Minibinder design against a Planococcaceae HAD-IB family hydrolase

The target is a HAD-IB family hydrolase from Planococcaceae.

Target sequence: MTQRMKKVALFDFDRTFYKYDTFSLLQKHVKADPTFGDQYAQFMNPTILPFAQYKLGLMKGERVRAIAMQNFLKALDGGTEEEVREFFSTIRETIEKDVHPKLEKQLMKHKREGFHTVLVSGAYVPFLEEVVKRYPFDTIIGTNIPFKNGTVDSSIPLAHLQADRKVDAVLQTFRHESIDWENSFAYSDRYSDLPMLSLVGHPVAVNAERSLKQYAKKNRWKRMK

Starting minibinder: MDVSPQANLPPKMLFQLYKVLASFIDSDVPVDGLMFLKDGVYQLYKAKGEKSEEAKENAKLHKEKMAQLRAKKKRLEAAKAASQ

Predicted starting complex, target first:
């Protein structure tokens, strides 16, 4: 029997499939949320000083993001999986309005052509699952929210899926499969995703930041606006 | 929330940190947390013992910014009471 090799299409979310950054949406929406809004201060208070340090150049952006991501769980603390997913679902319409039209087209095209479609993001998995429900992503790779006995436990450290760990997460997810990487696609806006973009034969730079745009030009990668 | 780890910063850096915190007055940052941090960082700055015209101006700025935050707190408390 001939073994069929699978083709994958990897999509970054923030500033790629979705036009904007989603963590700012999470902050805005949780503050106003009838279930979790009273806990907004539990998230924000320990995050104020790190963010001020970042603005002064005393802390790196990726470190302050990791701190903020961990502290955000404090706003959800004690929430059931159902309550947390209901909160995330309130953001779905806002996200759907500003999905990148060309990336939505590419996703649908890849799905029709038999690609395994993958969303790869540092954002929380339950959040991604709720807000992209209408889109045909076969696999979602992101940051897991620690639930203990069915409720959020903010004391459990996040294994935040940062850009340099994305390629390892993709390879681990498909470790038991034969993947045709040469004919696979990946979409991202940022240079820190270069390892994931370099994994495939068809990398695409989407509204790329300057350093990725320069790299894509030099290496004759496709670019999209 | 603990500002004491910042005690080793130079006086100029402590006041730069204070000014960044002051810039959050018009943001969604919780007022009580911001008041605590701003006052705490200012007290660390003051403890460095700077004796200059700049230190006098910084003391004036602190007084003004704390008054702004107290006024914001009163407005938010009034708005909550009206919604009950």

All structures and outcomes here come from computer prediction, and none has been measured in an experiment.

The first variant, P30I, is predicted to impair binding severely. In the starting design, Pro30 sits in a binder loop and rests against the target's Tyr40, Ala41, Met44 and Asn45. With isoleucine there, the binder cannot be placed on the target with confidence. Proline's compact ring restrains the backbone, and a branched side chain probably reproduces neither that shape nor that stiffness.

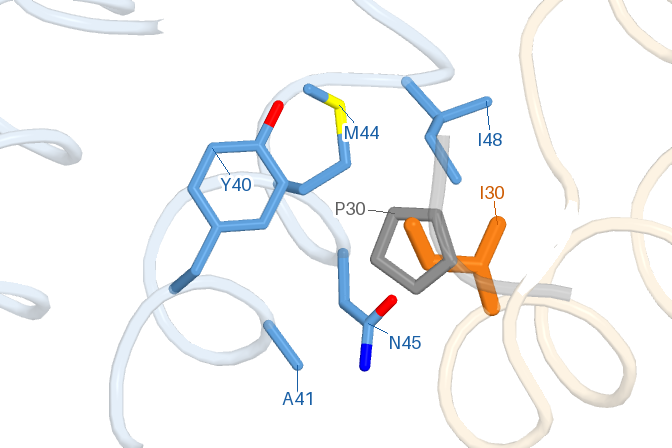
P30I beside target residues Tyr40, Ala41, Met44, Asn45 and Ile48, with the old side chain in gray, the new one in orange and the target's residues in blue. Here and below, any dashes link polar atoms that lie close in one sampled model; some don't hold up in repeat predictions, and the text doesn't count them.

With F24Y, the modelled interface deteriorates. Phe24, on the binder's first helix, lies against the target's Ile48, Phe51 and Ala52. Tyrosine keeps Ile48 and Ala52 but loses Phe51, which suggests that its hydroxyl is poorly accommodated in this nonpolar patch.

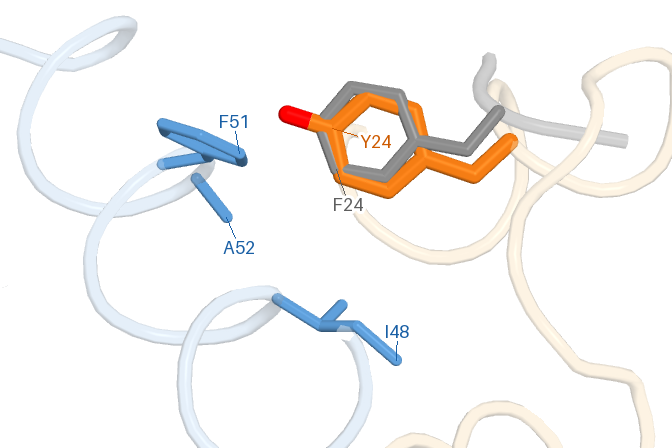
F24Y with target residues Ile48, Phe51 and Ala52.

L17Q is predicted to impair binding greatly. On the same helix, Leu17 fits against the target's Leu49, Ala52 and Leu56, whereas the glutamine variant has no reliable bound arrangement. A polar amide is likely a poor match for side chains that offer it no hydrogen bonds.

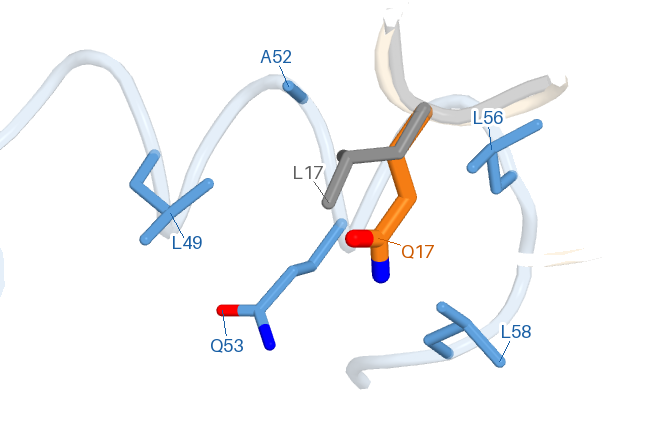
L17Q overlaid on the earlier design's pose, near target residues Leu49, Ala52 and Leu56.

The modelled interface also deteriorates sharply with L17V. Valine still meets the target's Leu56 but no longer reaches Leu49 or Ala52. Being hydrophobic is apparently not enough, and the position seems to need leucine's length.

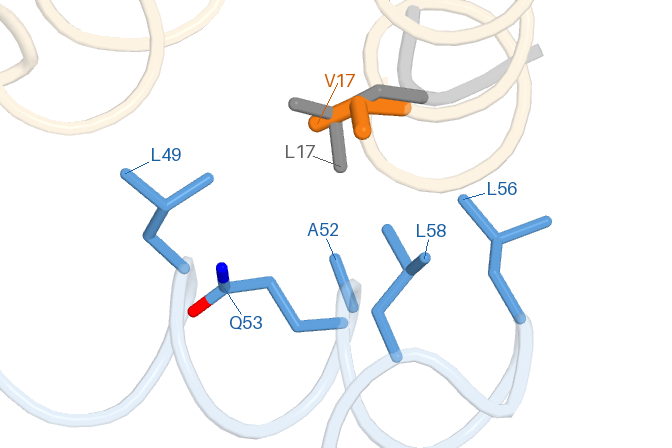
L17V with target residues Leu49, Ala52 and Leu56.

L17A brings another large predicted impairment of binding, and the binder's position becomes uncertain. A methyl group presumably leaves most of the space against the target's Leu49, Ala52 and Leu56 unfilled. The starting design remains the running best.

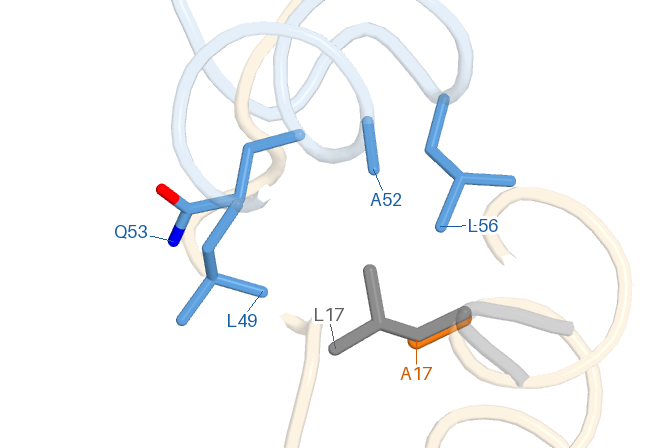
L17A superimposed on the earlier design's pose, near target residues Leu49, Ala52 and Leu56.

Q6M and M13K, made together, improve the modelled interface. In the binder's N-terminal loop, Gln6 touches the target's Leu49 and hydrogen-bonds to Gln53, while Met6 simply leans on Gln53. On the first helix, Met13 contacts the target's Leu58, while Lys13 only grazes Leu56. Farther away, the binder's Asp28 gains a backbone hydrogen bond to the target's Tyr40, and the binder's Val29 meets the target's Met44. The gain may reflect better seating of that loop, but it cannot be assigned to either change alone. Both enter the running best.

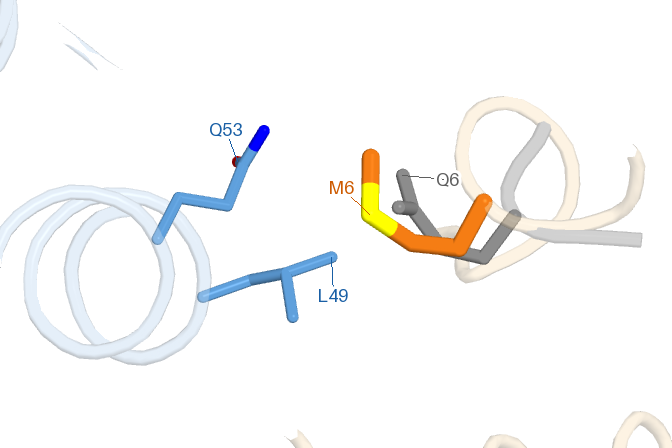
Q6M with target residues Leu49 and Gln53.

K13W is predicted to impair binding. Tryptophan replaces lysine's faint contact with the target's Leu56 by a firmer one with Leu58, so the contacts alone do not explain the loss. Lys13 stays.

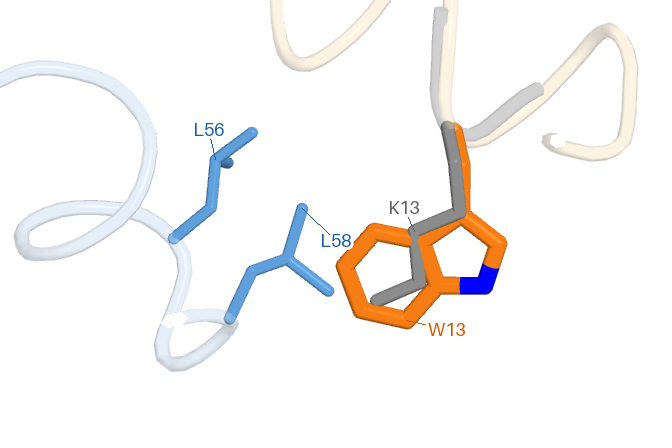
K13W with target residues Leu56 and Leu58.

With K38L, the modelled interface improves. Neither lysine nor leucine at this position on the binder's second helix keeps any consistent contact with the target. The effect is presumably indirect, perhaps through the stability of the helix or the removal of a positive charge. Leu38 is carried forward.

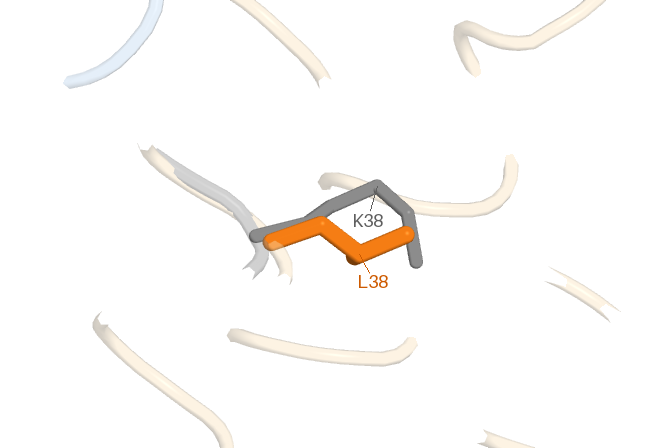
K38L, with no target residue close enough to be drawn.

L21F is predicted to impair binding drastically. Leu21, on the binder's first helix, sits against the target's Ala52, and with phenylalanine no dependable complex emerges. The helix approaches this small alanine closely, so there may be no room for an aromatic ring.

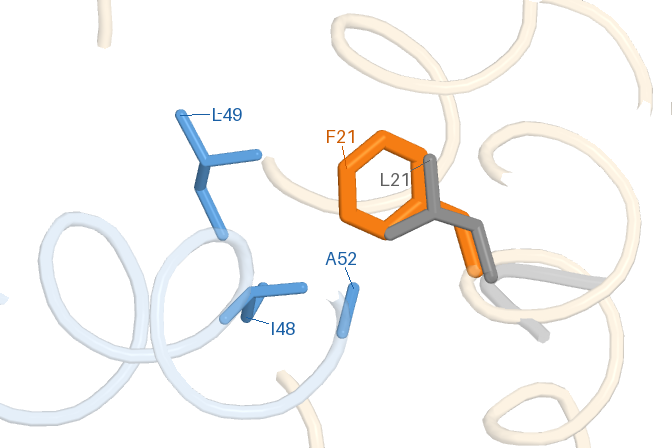
L21F with target residues Ile48, Leu49 and Ala52.

M1Q leaves the modelled interface essentially unchanged. The binder's N-terminal methionine rests on the target's Asn45, and glutamine, of similar length, brushes Asn45 and Pro46. The lighter contact has little apparent cost, and the running best keeps Met1.

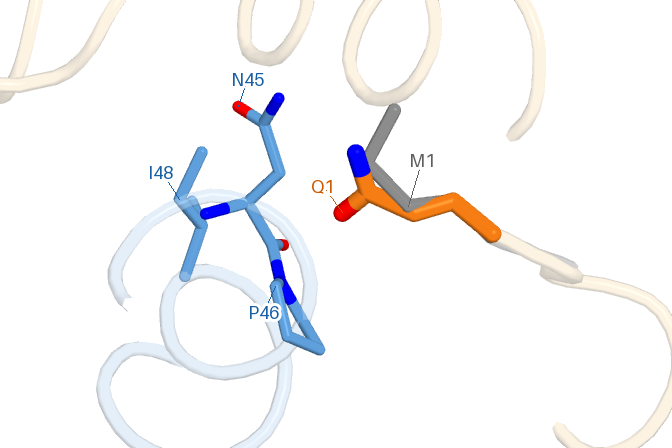
M1Q with target residues Asn45, Pro46 and Ile48.

L21V makes the modelled interface deteriorate greatly. Valine only skims the target's Ile48 and Ala52, where leucine sat firmly on Ala52. The binder's Phe24 also loses its contacts with the target's Ala52 and Lys55, although the binder's Val20 gains one with Leu56. Since both a larger and a smaller side chain fare badly, leucine's particular shape probably sets how this helix sits.

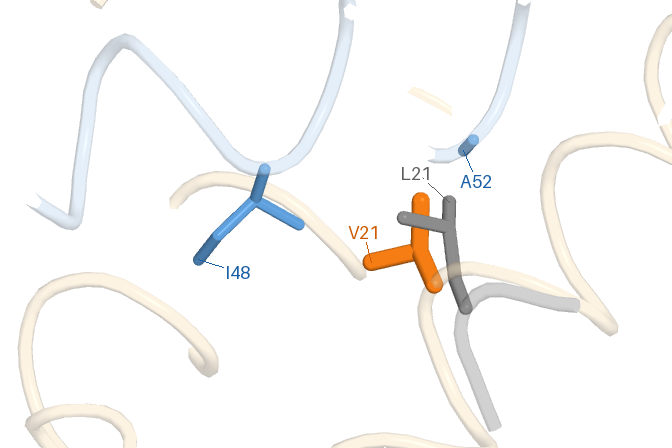
L21V with target residues Ile48 and Ala52.

L37W is predicted to improve binding. Leu37, on the binder's second helix, contacts the target's Ile48. Tryptophan keeps that contact, extends to Leu49 and hydrogen-bonds to the backbone of Asn45. Its indole offers a broad nonpolar face together with an NH donor, which likely suits a spot where hydrophobic side chains adjoin an accessible backbone carbonyl. Elsewhere, the binder's Met1 reaches the target's Pro46, Leu17 reaches Gln53 and Asp28 forms a backbone hydrogen bond to Lys31, while the binder's Pro30 loses touch with Asn45. This variant becomes the running best.

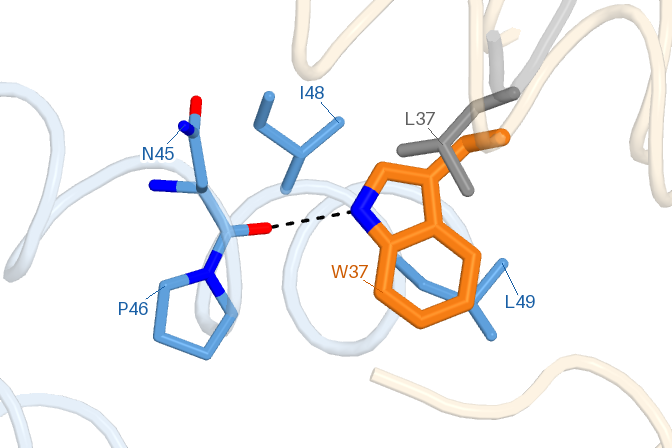
L37W with target residues Asn45, Pro46, Ile48 and Leu49.

The modelled interface deteriorates with L34H. Leucine and histidine at this second-helix position both make only marginal contact with the target's Ile48, but the backbone hydrogen bond between the binder's Asp28 and the target's Lys31 disappears. The more polar ring may disturb the packing that supports the neighboring binder loop.

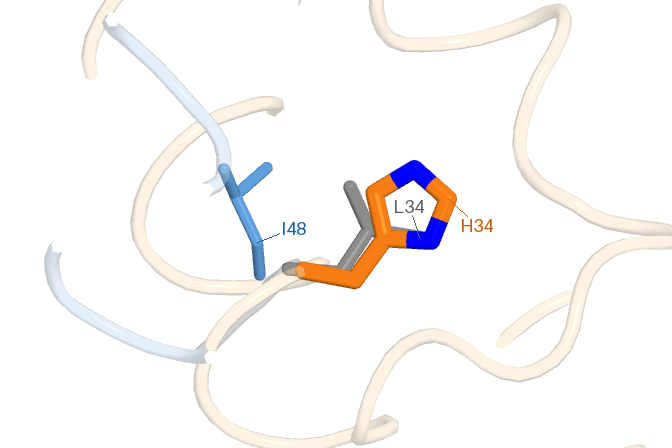
L34H with target residue Ile48.

The pair M6Q and L9F is predicted to impair binding. In the binder's N-terminal loop, the restored Gln6 only brushes the target's Leu49 and Gln53, whereas Met6 lies firmly against Gln53. Phe9 turns leucine's slight contact with the target's Leu58 into a full one, and the binder's Lys13 also reaches Leu58. Neither change can be singled out, but as with K13W, more contact with Leu58 brings no net benefit.

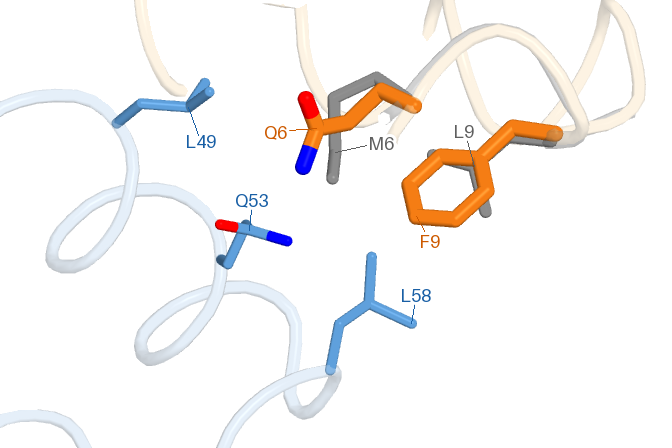
M6Q and L9F with target residues Leu49, Gln53 and Leu58.

With G33L, the modelled interface deteriorates severely. Gly33, on the binder's second helix, lies just within reach of the target's Asn45 and Ile48, and the leucine variant yields no trustworthy placement. Glycine's lack of a side chain probably lets the helix come this close, and leucine would crowd the gap.

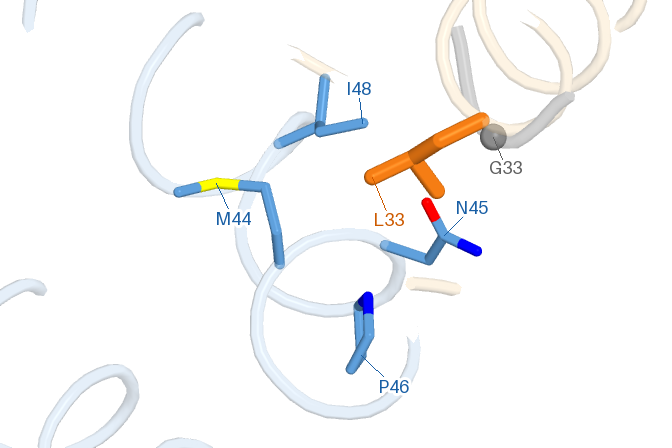
G33L overlaid on the earlier design's pose, near target residues Met44, Asn45, Pro46 and Ile48.

M1N is predicted to impair binding. Met1 now rests against the target's Asn45 and Pro46, and asparagine reaches them only weakly. Glutamine made similarly light contacts without a penalty, so asparagine's shorter length may matter, though glutamine was tried before Trp37 was present.

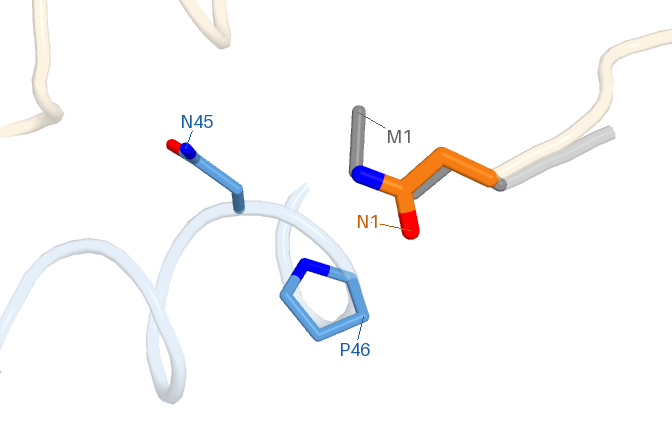
M1N with target residues Asn45 and Pro46.

P30T causes a large deterioration of the modelled interface. Threonine keeps the contact with the target's Ala41 and adds a hydrogen bond to Asn45, but gives up Tyr40 and Met44. The binder's Leu21 gains contacts with the target's Ile48 and Leu49, and Val29 with Met44, while Phe24 loses Lys55. These gains do not compensate and, as with isoleucine, the loop appears to depend on proline's ring.

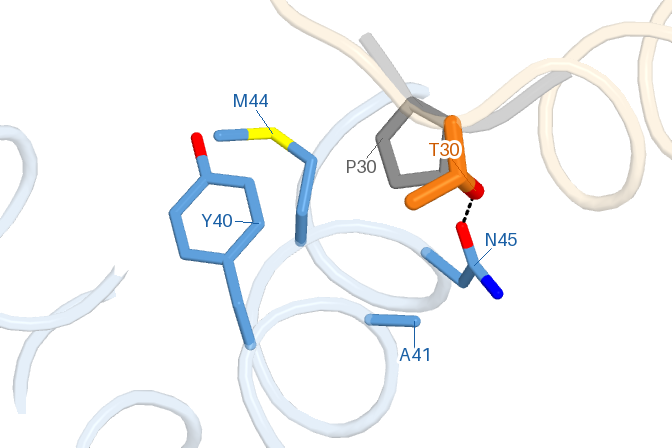
P30T with target residues Tyr40, Ala41, Met44 and Asn45.

The best design overall carries Q6M, M13K, L37W and K38L. Its interface is modelled with confidence, and it is predicted to bind far better than the starting design.

Final minibinder: MDVSPMANLPPKKLFQLYKVLASFIDSDVPVDGLMFWLDGVYQLYKAKGEKSEEAKENAKLHKEKMAQLRAKKKRLEAAKAASQ

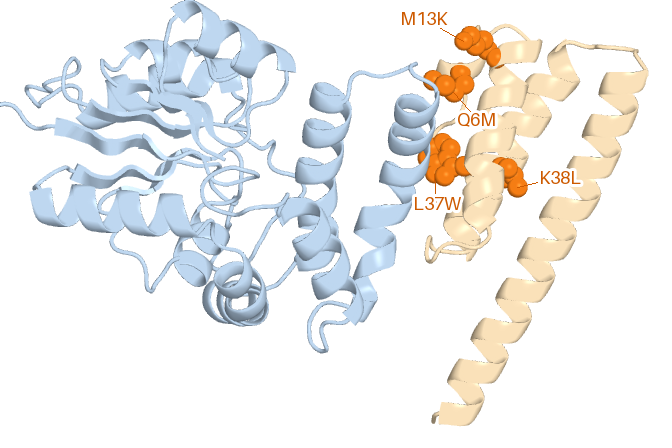
The whole final complex, with the target in pale blue, the binder in pale orange and the side chains that differ from the start as orange spheres.

The predictions favor a binder that covers the target's hydrophobic helical surface, formed by Ile48, Leu49, Phe51, Ala52 and Leu56, with closely fitted nonpolar side chains. On the binder's first helix, this means leucine at 17 and 21 and phenylalanine at 24, with Gln16 and Val20 also lying against the target. In the following loop, they favor Pro30 against the target's Tyr40, Ala41 and Met44, in designs where Asp28 forms a salt bridge with the target's Lys31 and Val29 meets Ile48. On the second helix, they favor glycine at 33 and tryptophan at 37, where the ring can both cover the target's Ile48 and Leu49 and hydrogen-bond to the Asn45 backbone. Leu38 and the combination of Met6 and Lys13 are also preferred, for less clear reasons, and a long side chain seems to suit position 1.

The predictions disfavor polar groups at binder positions 17, 24 and 34, shorter side chains at 17 or 21, extra bulk at 21 or 33, and replacing Pro30. Variants that add an aromatic ring against the target's Leu58 also fare worse, so an extra contact does not by itself mean better predicted binding.